User: What is the target, and where does the binder sit?

Advisor: It is a chalcone isomerase family protein from Bowmanella denitrificans. The site combines a hydrophobic patch of strand and loop residues with a glutamate-rich helical face.

User: The target sequence is: MTVKYYLVLISLLFSLSVQASPISDLKLVGQARLSLWVWDIYDSSLYTADGTYQPERFPQVLQIRYLRDIKAQELLETTAEQWQKLGLWSSQSEGWLDQLASLWPDIKRGDTLELEVKPDKTSVFYFNGEELGRIQAPDFADSFLAIWLSENTEYPKVREQLIGRVKT

The starting 75-residue minibinder is: NKEEKKKKLRKLIKLYKIILEVLKEKRIYYREQTEENKGTEEGKKYRSKYWRVKIIEKFFKEDYEELKAELEELQ

Predicted complex (target, then binder):
């Protein structure tokens, strides 16, 4: 393989590490760490166009950097449990979990999973900066964001920090 | 320092093993109670306890495996 083919291969590898970030034109609203007793599970950050939060004002990006290994199956089970606790389980929920199962990898400590909800309420998932896929369903966007941002969230202190009401 | 560290790790590993055995027993019990009380308010309470114990057990087990790996590195 000649030197010029090595330079092309190296450029392709660097292109994979340099991808447009969903937060590049957005401003931080707030950050929160989710902890369960003595265990830190993840750090989360919320981004919006102007750095303030309002429930129906998009785009919004929720960025989660995991501090523990989490299997994809465990992410799905937790999502289902959270939707049930919030009273958001519907006839669409199984279909959405099937779509998430096709998108989500197993998580290793240090990995980042991002949800971008676009102004048309399309949900786009990114893993370590790489787009995983899209769900074009406004009800999915509402139901998924509610896990962190509903007034009835299981983690009200995390919500207060993410929406910028309490400094971290 | 090395021998004192190994002694401390052995004590922690023994404690974690006991805790994991208790968590396993509770997880199984709450799963059984969830199924036995399916469709009731009591069943919903057991399901919530099952889910919480399952998460706690996962993280205790991960920390336990790290402690064992650390001890192995010192031997």

How do they meet?

Advisor: All structures and binding effects here are computed, not measured. The binder's second helix runs from the target's helical face, around Glu77 and Glu81, to its patch, around Trp37 and Trp39. Each trial mutates the best binder so far, called the template.

User: What does Phe59Tyr + Asp63Met do?

Advisor: The variant is predicted to bind much more weakly and is dropped. In the template, Phe59 rests against target Trp39, Ile41, Arg68 and Ile70, while Asp63 hydrogen-bonds to Trp39 and pairs with Arg68. No reliable pose emerges for the variant, and either the added hydroxyl or the lost carboxylate could be responsible.

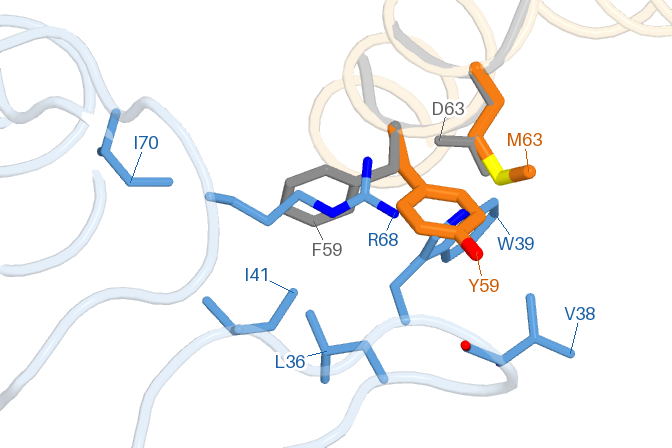
Phe59Tyr + Asp63Met overlaid on the earlier pose near target Trp39, Ile41, Arg68 and Ile70, with old side chains gray, new ones orange and target residues blue. These views use one predicted model apiece and draw its polar contacts as dashes; the text follows the consensus of the predictions, so the two can differ.

User: And Lys44Leu?

Advisor: It is predicted to bind more tightly and becomes the template. Lys44 has no lasting contact, and leucine only grazes target Gln84. The benefit may be indirect: the binder's Ser48, Trp51 and Arg52 gain contacts with the helical face, although its Arg47 and Glu66 lose salt bridges.

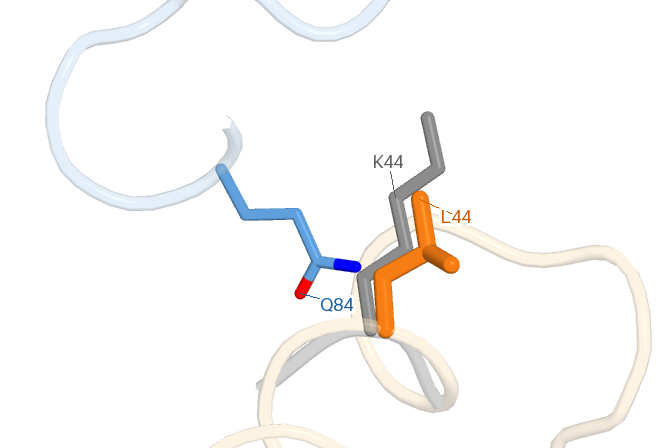
Lys44Leu near target Gln84, with the old binder overlaid on the new pose.

User: What about Lys58Gln?

Advisor: Predicted binding is about the same, so Lys58 stays. Lysine forms a salt bridge with target Glu74 and a hydrogen bond to the Asp69 backbone; glutamine merely brushes both. A new bridge from binder Arg47 to target Glu77, replacing that of binder Lys54, accompanies the change.

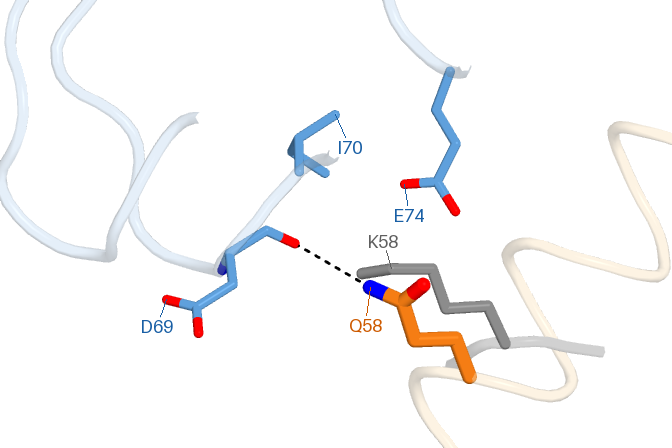
Lys58Gln beside target Asp69, Ile70 and Glu74.

User: How does Trp51Leu fare?

Advisor: This variant is predicted to bind more tightly and is carried forward. Tryptophan lies against target Glu77, Ala80 and Glu81, hydrogen-bonding to Glu77. Leucine keeps the packing on both glutamates, and its smaller size may let the helix settle, since binder Ser48 trades its hydrogen bond with target Gln84 for bonds to Glu81 and Lys85.

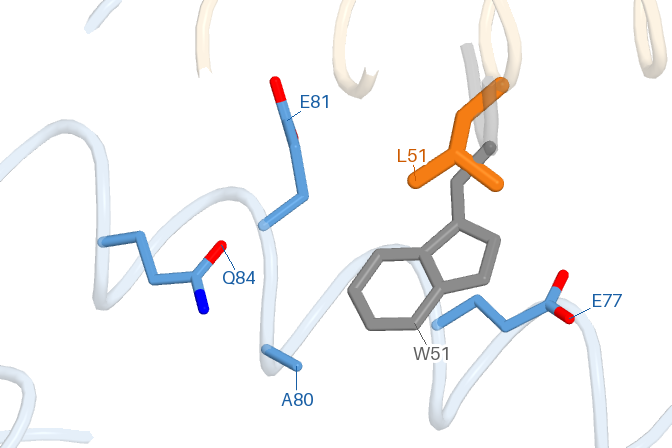
Trp51Leu beside target Glu77, Ala80, Glu81 and Gln84.

User: And Lys54Gln + Phe59Gln?

Advisor: The pair is predicted to bind much more weakly and is discarded. It removes the charge that pairs with target Glu77 and puts a polar amide on the hydrophobic patch. With no dependable pose, the two effects cannot be separated.

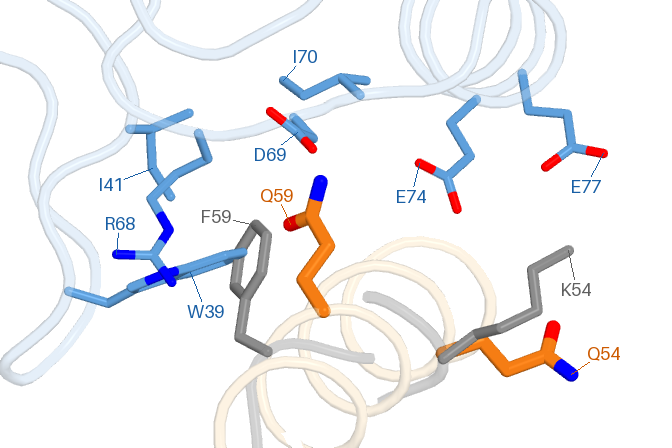
Lys54Gln + Phe59Gln near target Trp39, Ile41, Arg68, Ile70 and Glu77.

User: What happens with Glu62Asp?

Advisor: It is predicted to bind more weakly, so Glu62 remains. Glutamate forms a salt bridge with target Arg68, which aspartate, one carbon shorter, hardly reaches. Binder Lys58 also loses its bridge to target Glu74, though binder Glu66 gains one to target Arg109.

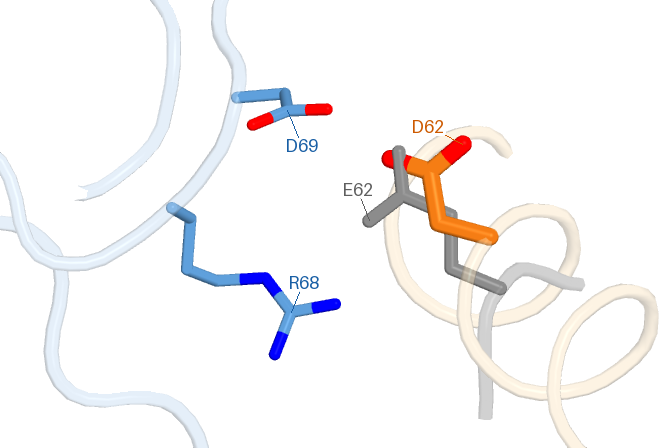
Glu62Asp beside target Arg68 and Asp69.

User: What about Ile56Lys + Phe60Met?

Advisor: Together they give a new template, predicted to bind more tightly. Lys56 keeps isoleucine's contact with target Trp39 and adds Leu36, plausibly through its long hydrocarbon stem. Met60 covers target Trp37 and Trp39, as phenylalanine does. Neither mutation can be credited alone.

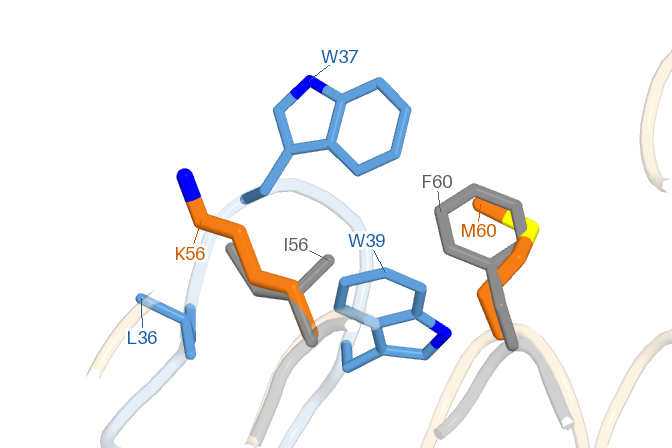
Ile56Lys + Phe60Met beside target Leu36, Trp37 and Trp39.

User: And Leu44Val + Lys56Glu?

Advisor: This pair is predicted to bind more weakly and is not kept. Valine loses leucine's light touch on target Gln84, and Glu56 retains target Trp39 but not Leu36. Binder Arg52 also loses a bridge to target Glu81. Shorter reach at either position could explain the result.

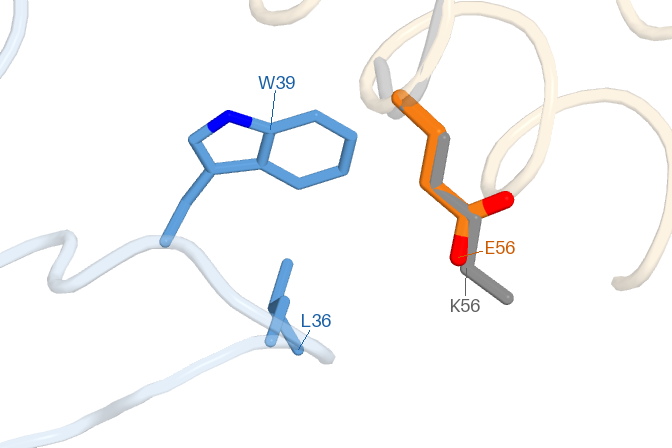
Lys56Glu beside target Leu36 and Trp39.

User: What does Glu62Asp do on the present template?

Advisor: Again it is predicted to bind more weakly and is left out. The bridge to target Arg68 fades to a marginal contact, binder Lys58 lets go of target Glu74, and binder Phe59 loses target Ile70. Length seems to matter here even with the charge preserved.

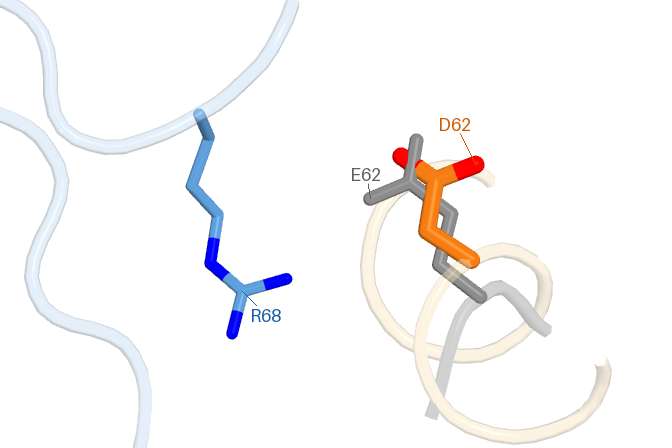
Glu62Asp beside target Arg68.

User: How about Arg47Tyr?

Advisor: The result is predicted to bind more tightly and takes over as template. Arginine by now only skims target Glu77, whereas the tyrosine ring lies against Glu81. Binder Leu44 and Ser48 also gain packing on target Lys85, suggesting a snugger fit at this end, though binder Arg52 leaves target Leu36.

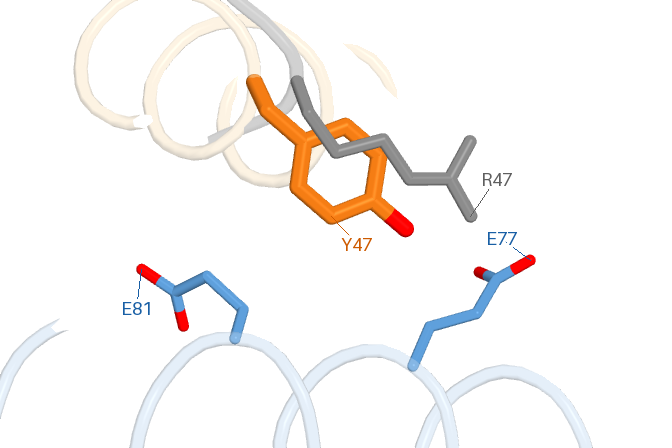
Arg47Tyr beside target Glu77 and Glu81.

User: And Lys54Arg?

Advisor: Predicted binding is essentially unchanged, and Lys54 stays. Both positive side chains form the salt bridge with target Glu77.

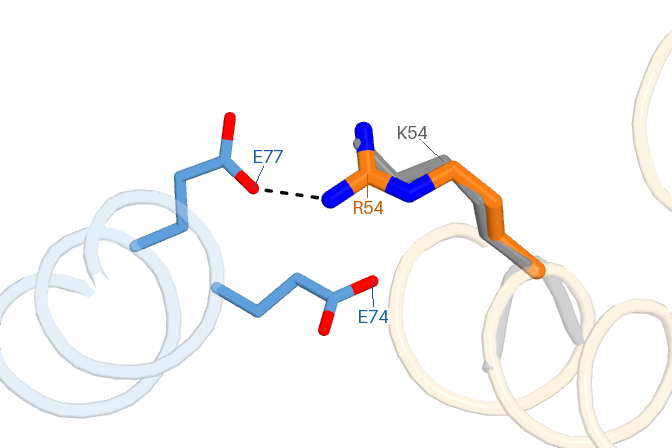
Lys54Arg beside target Glu74 and Glu77.

User: What about Lys7Ala + Glu41Ala?

Advisor: The variant is predicted to bind about as tightly, so the template stands. Position 7, on the binder's first helix, and position 41, on its second, have no persistent target contact before or after.

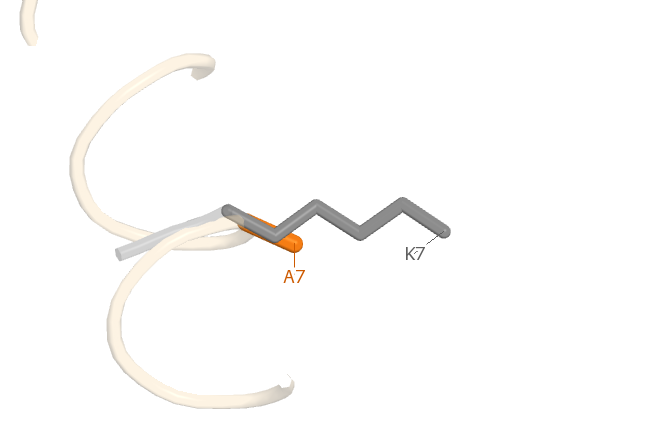
Lys7Ala, with no target residue near enough to draw.

User: And Glu41Ala alone?

Advisor: It too leaves predicted binding about level and is not adopted. Neither side chain engages the target.

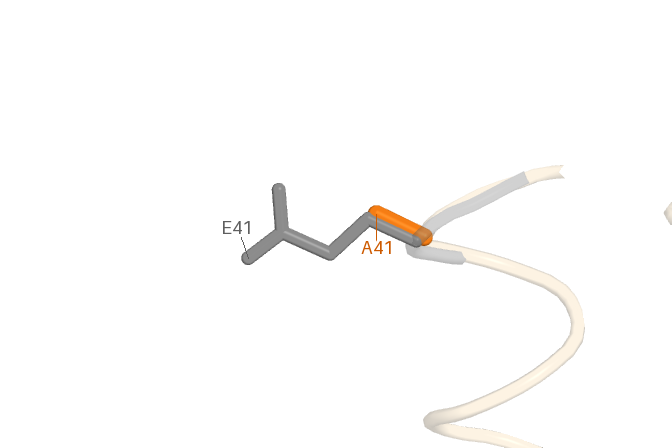
Glu41Ala, with no target residue close enough to show.

User: What does Phe59Leu do?

Advisor: It is predicted to bind much more weakly, so Phe59 is retained. Leucine still meets target Trp39 and Arg68 but misses Ile41 and Ile70, and binder Lys56 loses target Leu36. Hydrophobicity alone appears insufficient; the broad ring probably fills this spot better.

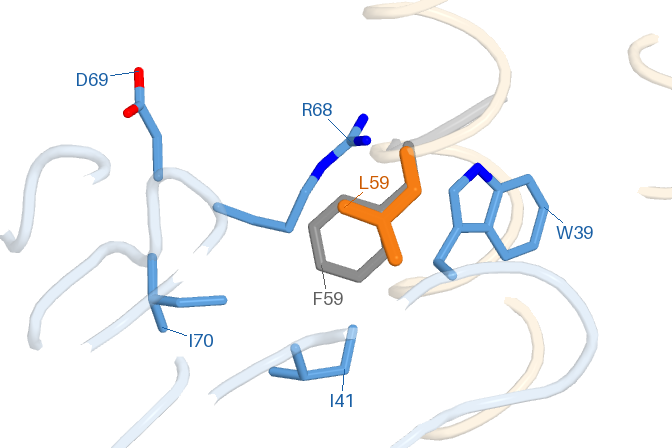
Phe59Leu among target Trp39, Ile41, Arg68 and Ile70.

User: How does Ser48Asp fare?

Advisor: The variant is predicted to bind much more weakly and is set aside. Serine hydrogen-bonds to both target Glu81 and Lys85. Aspartate forms a salt bridge with Lys85 but puts a negative charge beside Glu81. That repulsion may explain why binder Leu44 and Tyr47 lose their packing.

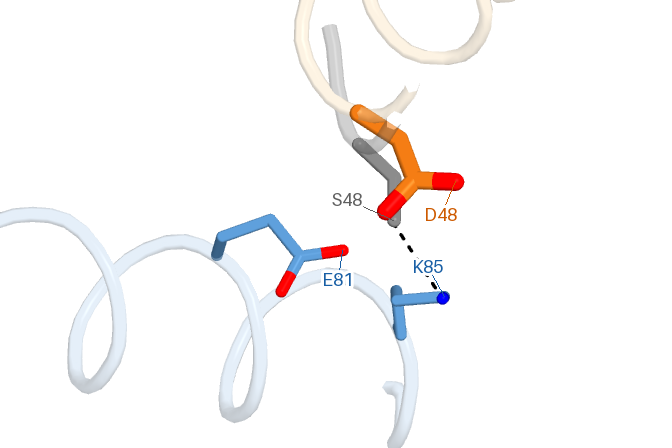
Ser48Asp beside target Glu81 and Lys85.

User: And Lys54Tyr + Phe59Met?

Advisor: This combination is predicted to bind much more weakly and is dropped, with no trustworthy pose. It gives up the charge facing target Glu77 and the ring on the patch. The Phe59Leu result makes position 59 a suspect, but position 54 may contribute.

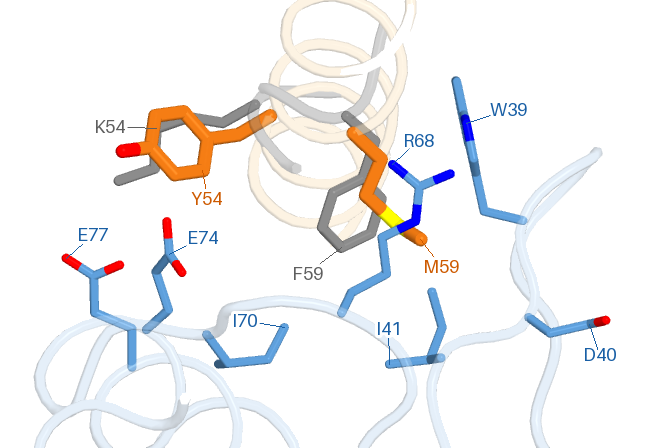
Lys54Tyr + Phe59Met overlaid on the earlier pose near target Trp39, Ile41, Arg68, Ile70 and Glu77.

User: What about Leu51Arg?

Advisor: It is predicted to bind much more weakly, so Leu51 stays. Arginine keeps the packing on target Glu77 and Glu81, adds salt bridges to both and hydrogen-bonds to Thr78. Yet binder Leu44 and Tyr47 lose their packing. Its length may push this end away, so that the new polar contacts do not pay.

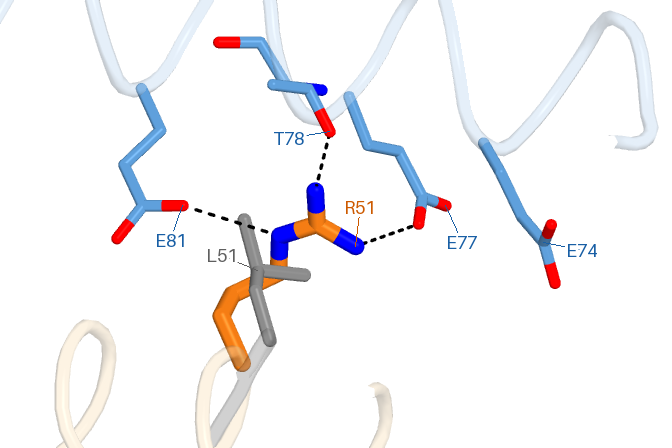
Leu51Arg beside target Glu77, Thr78 and Glu81.

User: Which design is best overall?

Advisor: The template carrying Lys44Leu + Arg47Tyr + Trp51Leu + Ile56Lys + Phe60Met, which has a confidently modelled interface and is predicted to bind much more tightly than the start.

Its sequence is: NKEEKKKKLRKLIKLYKIILEVLKEKRIYYREQTEENKGTEEGLKYYSKYLRVKIKEKFMKEDYEELKAELEELQ

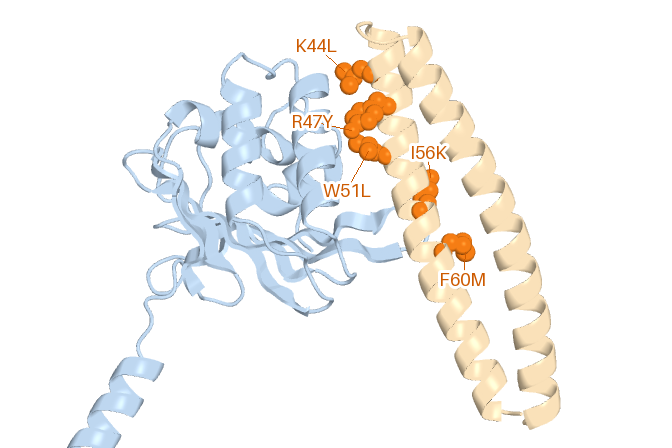
The final complex, with the target pale blue, the binder pale orange and side chains that differ from the start as orange spheres.

User: What does this target want from a binder?

Advisor: On the hydrophobic patch, the predictions favor binder Phe59, with Lys56 and Met60 together covering target Leu36, Trp37 and Trp39. Alongside, they favor the reach of binder Glu62 toward target Arg68. Binder Asp63 also pairs with Arg68, but is never tested alone.

Against the helical face, they favor binder Leu44, Tyr47 and a compact Leu51 for packing, with a small, neutral Ser48 linking target Glu81 and Lys85. Binder position 54 accepts lysine or arginine opposite target Glu77, and position 58 tolerates glutamine.

They disfavor replacing Phe59, shortening Glu62, placing a negative charge at 48 or putting arginine at 51, even where the mutation adds salt bridges.